# Substitutions in a nanobody against a DUF4258 domain-containing protein

The target is a DUF4258 domain-containing protein from Nitrospirota: MKPIRFSDHAKLQMVLRGAKEEEVTITIRSGKWEAAKMGKLQTKHQFDFNKASLTNKIFYKYKTIEPVFADESNEIVVVTVKVYYSNEEVKL

The starting binder is a nanobody (VHH): QVQLVESGGGLVQAGGSLRLSCAASGRTSSIYVMGWFRQAPGKEREIVGAIRLSSGNTYYADSVRGRVTISRDYAQNTVYLQMNSLKPEDTAVYYCAAAGATYTSNGTPNATKIYWGQGTQVTVSS

Predicted complex (target, then binder):
Amino acid sequence: MKPIRFSDHAKLQMVLRGAKEEEVTITIRSGKWEAAKMGKLQTKHQFDFNKASLTNKIFYKYKTIEPVFADESNEIVVVTVKVYYSNEEVKL
Amino acid sequence: QVQLVESGGGLVQAGGSLRLSCAASGRTSSIYVMGWFRQAPGKEREIVGAIRLSSGNTYYADSVRGRVTISRDYAQNTVYLQMNSLKPEDTAVYYCAAAGATYTSNGTPNATKIYWGQGTQVTVSS
């Protein structure tokens, strides 16, 4: 299983946006990979959240984690992580 | 436009404690997250932990969880890293880092370019 590395920028983004490394790892390993900008990859996964967002303190039922990453020869490098909070399920 | 100055590094015996400080100056109102990274010789720089300034919420890397605490002094724009139960593998140059945020239309923060301090050496002897 290819190791996942987080850039310094991605780590600070995650703290700012409320994403955990565990959540990002689950998302990358369980999600269907799609093309992103500049030759990167992305995928997403919706988690139950049921609490107030750290960003705006509004209650949300769901948190969706969408990492943007590079699939290198011997590792996956997470470049950034998008985080969305919602009260509606994300439909496939 | 933001300057970060670390202090508190030094030599300490294994099992000991050390407190690092990072003082931010300049346009500090634009800083939204501060953190500590470290780099041991021959290794890549790694996060130790970070604090989201608006909420006080903290993050700690698994390698240091339970042994470090990040806190802040609101009046001085200073962030502290308290390190306990130090091990020889904690030997590294410790860097303070700070980033601002821009916000998307849905209120999601985007971290700006990272400002770095000069680093302070921590050496843990066995």

The site centres on a helical stretch of the target, where hydrophobic L12, V15 and L16 lie among polar D8, H9, K11, Q13 and R17. At the start, the nanobody's framework covers D8, K11 and L12 and forms salt bridges with R5 and D8. CDR2 meets target V15, L16 and L54, while CDR3 runs along the helix, hydrogen bonding to H9, Q13 and R17.

Numbering is sequential along each chain and follows no antibody scheme. All structures and outcomes are computed rather than measured. Each variant is compared with the parent sequence, the best design up to that point.

## A to E at position 50 and R to G at position 52

This double CDR2 variant is predicted to bind the target about as well as the parent sequence, which is retained. Binder A50 touches target V15, whereas E50 lies against L12 and L16. Glycine gives up R52's packing on target L16 and its hydrogen bond to the L54 backbone. The nanobody adopts a different pose, and neither substitution can be judged alone.

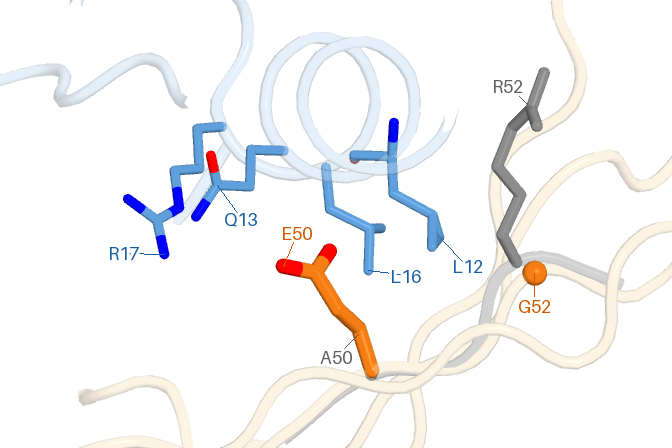
A to E at position 50 and R to G at position 52, with the old binder laid onto the new pose: old side chains gray, new orange, and target L12, Q13, L16 and R17 blue. Throughout, dashed lines are the polar contacts of just the one model drawn; the text counts only contacts that most of the models share.

## V to A at position 33

Predicted affinity following this CDR1 substitution turns out higher, and the variant becomes the parent sequence. Valine only grazes target L12 and V15, while alanine settles against L16 in a shifted pose. Binder Y32 gains a hydrogen bond to target Q13, and binder I47 reaches L12 and V15, although some CDR2 and CDR3 contacts are lost. The benefit may come from the overall repositioning.

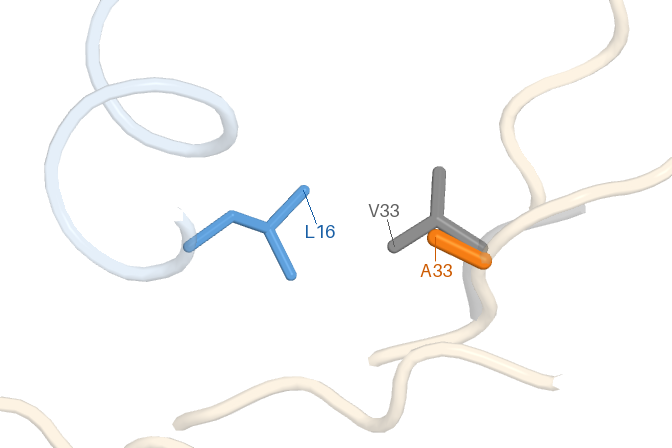
V to A at position 33 beside target L16, with the old binder laid onto the new pose.

## Y to W at position 59

Applied to the parent sequence, this CDR2 substitution strongly disfavors predicted binding and is dropped. Tyrosine rests on target V15, L16 and L54. The larger indole may not fit there, but the variant has no reliable pose in which to check.

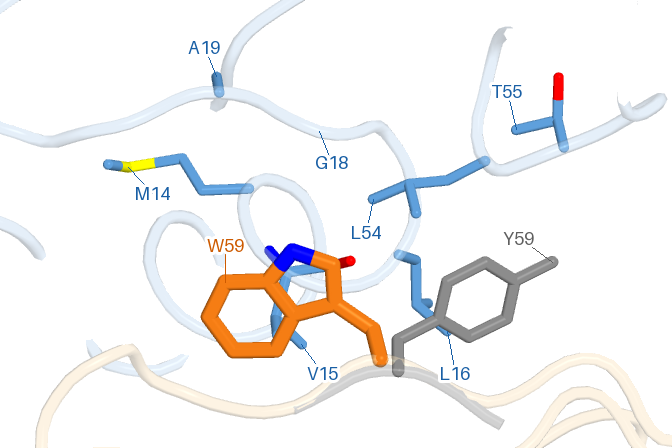
Y to W at position 59, laid onto the earlier pose near target V15, L16, L54 and T55.

## A to L at position 99 and I to L at position 114

This double CDR3 variant is predicted to bind better, and both leucines are carried forward. Binder A99 scarcely reaches target L12, whereas L99 packs against it. Binder L114 keeps isoleucine's contact with target H9 and adds D8, while binder T112 leaves H9. Fuller coverage of the helix is a plausible cause, though the credit cannot be divided.

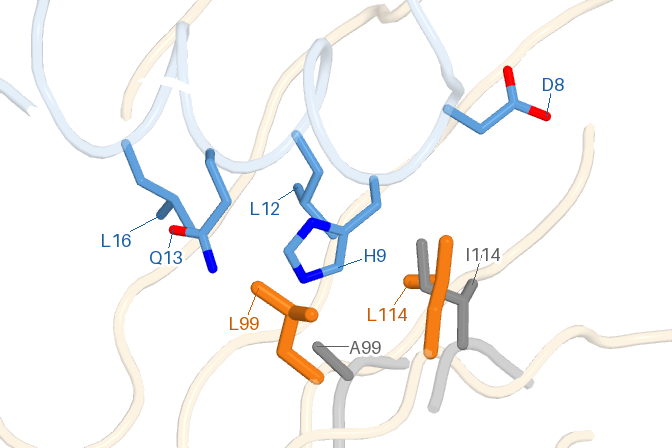
A to L at position 99 and I to L at position 114, with target D8, H9, L12, Q13 and L16.

## Y to I at position 59

Computed affinity following this substitution is lower, so tyrosine stays. In the parent sequence, its ring covers target V15, L16 and L54, and it now also hydrogen bonds to the L54 backbone. Isoleucine, shorter and without a hydroxyl, retains only V15. The salt bridge from binder D62 to target K20 disappears too.

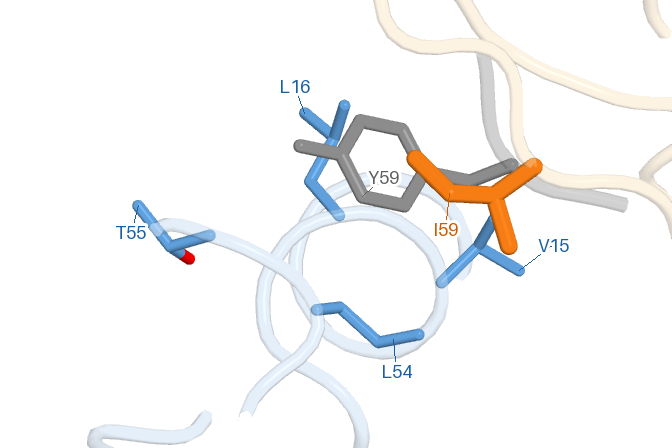
Y to I at position 59, with target V15, L16, L54 and T55.

## Y to W at position 59, alongside L99 and L114

In this parent sequence, tryptophan disfavors modelled binding and is set aside. Despite its size, it touches only target V15 and makes no hydrogen bond to L54. Salt bridges from binder E44 to target K11 and binder D62 to target K20 are lost. An aromatic ring alone appears insufficient.

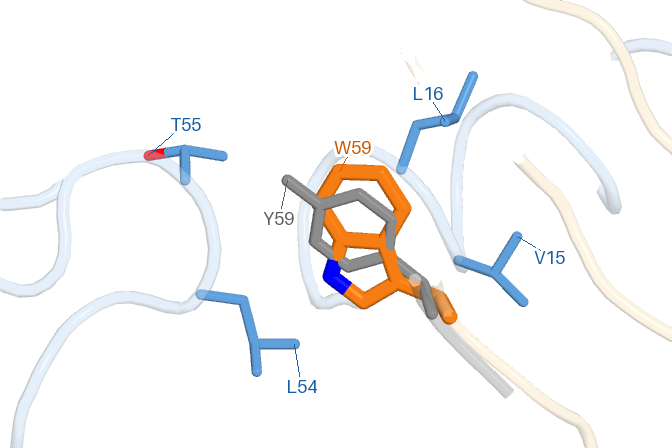
Y to W at position 59, with target V15, L16, L54 and T55.

## T to D at position 104

This CDR3 variant is expected to bind about as well as the parent sequence and is not adopted. Neither side chain makes lasting contact with the target, which probably explains why the added charge matters so little.

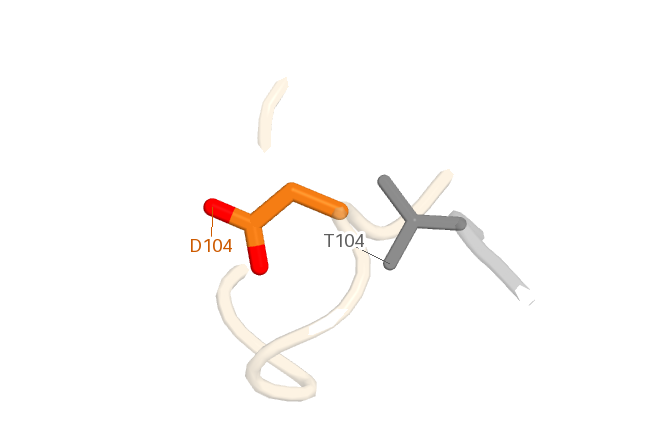
T to D at position 104, with the old binder laid onto the new pose and no target residue near enough to draw.

## Y to V at position 59

Predicted affinity with valine turns out lower, and the parent sequence stands. Valine still touches target V15, L16 and L54, but the hydrogen bond to the L54 backbone goes, as do the salt bridges to target K11 and K20. Reaching the same neighbours does not seem to reproduce tyrosine's fit.

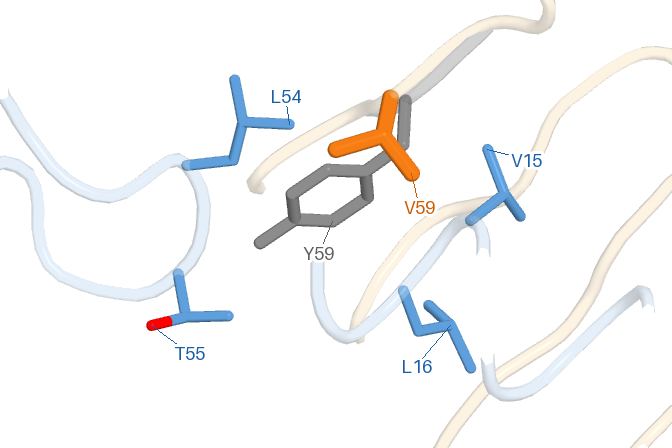
Y to V at position 59, with target V15, L16, L54 and T55.

## G to M at position 35

This CDR1 substitution strongly disfavors computed binding and is discarded. Glycine lies just within reach of target L12, and the methionine variant cannot be placed with confidence. The absence of a side chain may leave room that the helix needs.

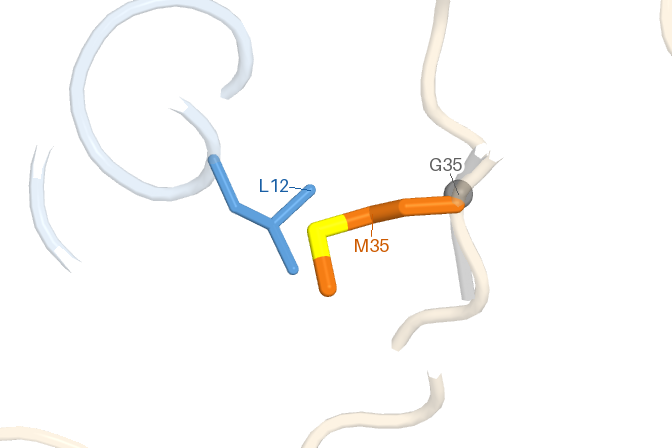
G to M at position 35, laid onto the earlier pose beside target L12.

## G to W at position 35 and Y to V at position 59

The double variant is predicted to bind far worse and is not kept. It yields no dependable pose. Valine is already unfavorable alone, and tryptophan plausibly crowds target L12 where glycine leaves space, although its effect is not isolated.

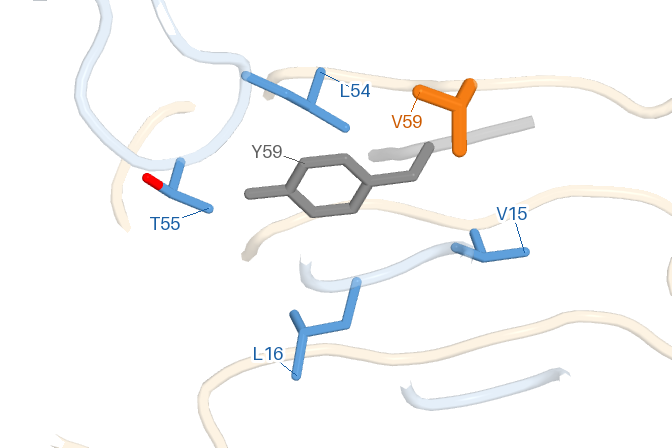
Y to V at position 59 in the double variant, with target V15, L16, L54 and T55.

## L to R at position 114

Modelled affinity following this substitution is far lower, so leucine remains. It lies against target D8 and H9. Arginine might seem a natural partner for D8, yet no trustworthy pose emerges, suggesting that a long, charged side chain cannot replace leucine's compact packing.

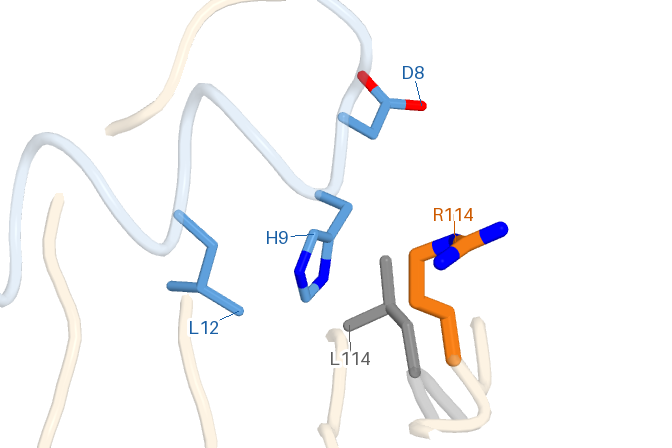
L to R at position 114, with target D8, H9 and L12.

## Y to I at position 59 and L to R at position 99

Together, these substitutions strongly disfavor predicted binding, and neither is kept. The variant's placement is uncertain. Isoleucine at position 59 is unfavorable by itself, and arginine may add to the cost by bringing charge where binder L99 meets the hydrophobic target L12.

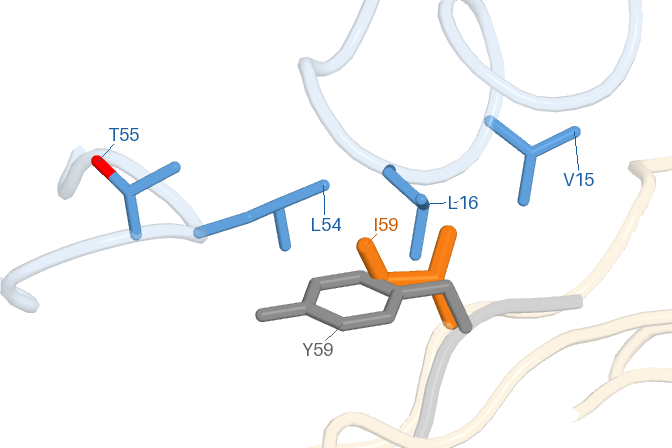
Y to I at position 59 in the double variant, with target V15, L16, L54 and T55.

## R to L at position 52

This CDR2 variant is predicted to bind far worse, and arginine stays. Binder R52 hydrogen bonds to the backbone of target L16, whereas leucine only packs against that residue. Losing the bond may contribute, but the contacts do not explain so large a drop. Glycine is tolerated here alongside E50, though in another sequence and pose.

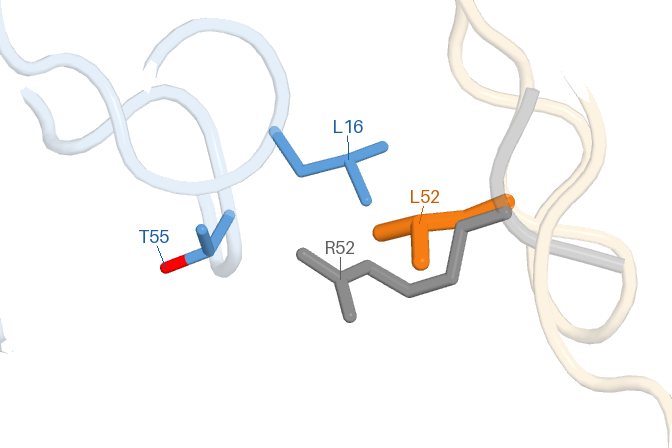
R to L at position 52, with target L16 and T55.

## L to Q at position 114

Computed affinity with glutamine turns out far lower, and the parent sequence is unchanged. Leucine's packing on target D8 and H9 gives way to no well-defined pose. Since glutamine is neutral, arginine's charge is unlikely to be the whole problem at this position, and nonpolar packing probably matters.

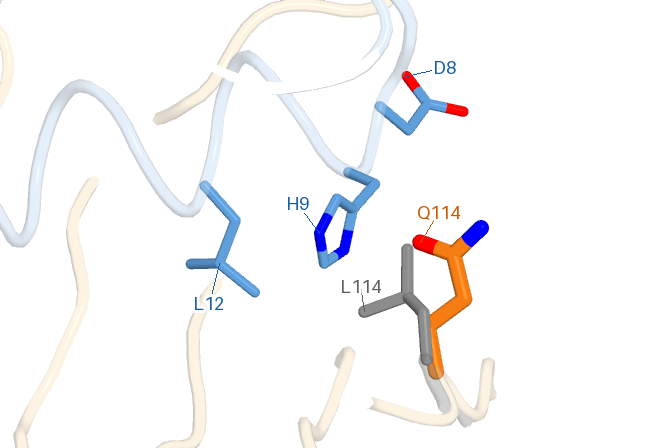
L to Q at position 114, with target D8, H9 and L12.

## A to V at position 33

Restoring valine favors predicted binding, and this variant becomes the parent sequence. Alanine touches only target L16, while valine spans L12 and L16. Binder L99 also gains target H9, although binder F37 loses K11 and L12 and binder A50 loses L16. The preference at position 33 has thus reversed, perhaps because L99 and L114 seat the helix where valine can reach it.

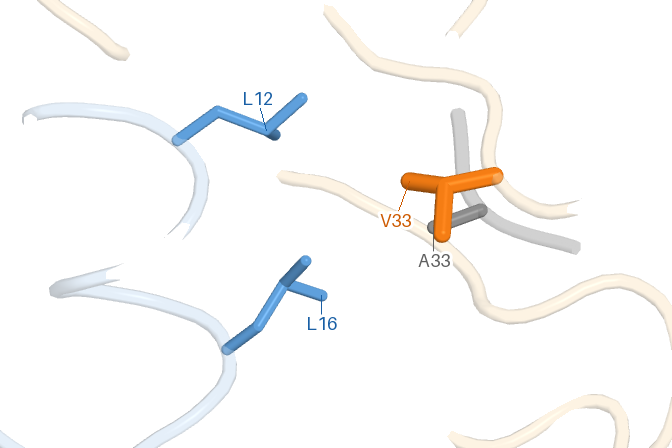
A to V at position 33, with target L12 and L16.

## V to I at position 33 and L to I at position 114

This double variant is expected to bind far worse and is dropped. In the parent sequence, V33 meets target L12 and L16, and L114 meets target D8. With both isoleucines, no reliable pose is found. Both substitutions preserve hydrophobicity, so size or branching is the likely difficulty, but neither can be blamed alone.

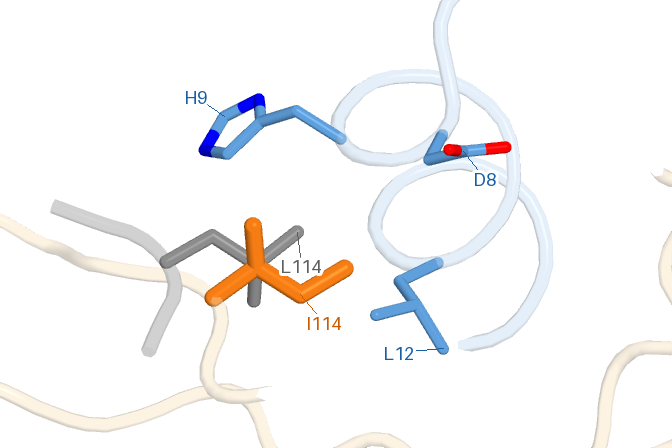
L to I at position 114 in the double variant, with target D8, H9 and L12.

## Y to K at position 59

Predicted affinity with lysine is lower, so tyrosine is retained. Lysine preserves the packing on target V15 and L16 and adds a hydrogen bond to T55. Binder F37 and A50 regain contacts, but binder E44 and I47 both lose target K11. Tyrosine is preferred even though it lacks the L54 hydrogen bond in this parent sequence, which suggests that its shape matters.

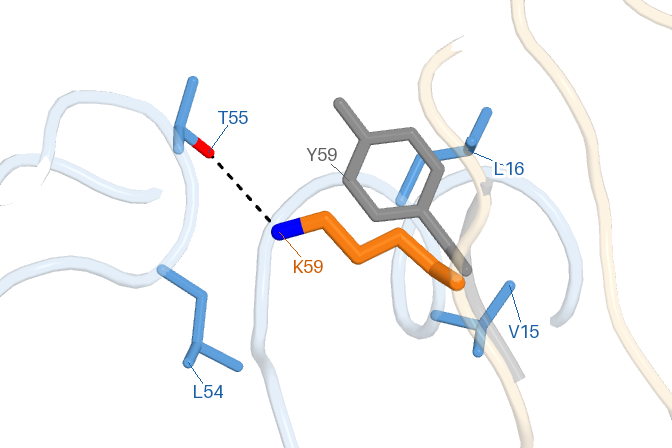
Y to K at position 59, with target V15, L16, L54 and T55.

## The resulting design

The best sequence of the series is: QVQLVESGGGLVQAGGSLRLSCAASGRTSSIYVMGWFRQAPGKEREIVGAIRLSSGNTYYADSVRGRVTISRDYAQNTVYLQMNSLKPEDTAVYYCAALGATYTSNGTPNATKLYWGQGTQVTVSS

It differs from the start by A to L at position 99 and I to L at position 114. It is predicted to bind far better than the start, and its interface is modelled with moderate confidence.

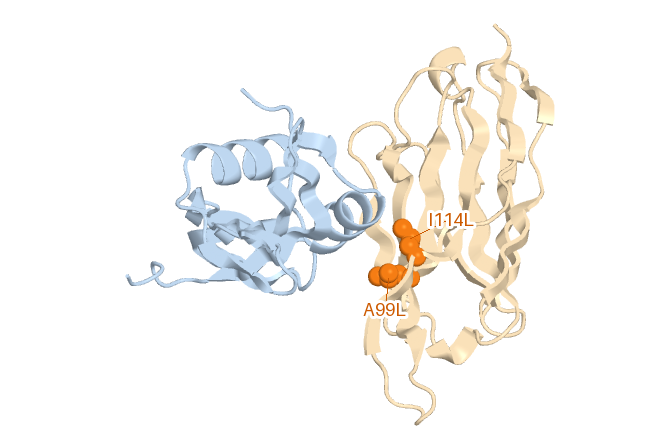
The whole complex, target pale blue and binder pale orange, with the side chains that differ from the start as orange spheres.

## What this target wants from a binder

The predictions favor a closely fitted nonpolar surface over target L12, V15 and L16, supplied by binder V33, I47, Y59 and L99. Binder F37, L114 and W116 pack around target D8. Framework charges complete the interface, pairing binder R45 with D8, E44 with K11 and D62 with K20.

Leucines at positions 99 and 114 are favored as a pair, and in their presence valine is preferred to alanine at position 33. Position 59 favors tyrosine over tryptophan, isoleucine, valine and lysine. Position 52 favors arginine over leucine, even though it ends up near the like charge of target R17. Position 104, away from the interface, tolerates aspartate.

The predictions argue against bulk in place of G35, polar or charged side chains at position 114 and, less certainly, arginine at position 99. They also call for care with conservative substitutions, since isoleucines at positions 33 and 114 together are strongly disfavored.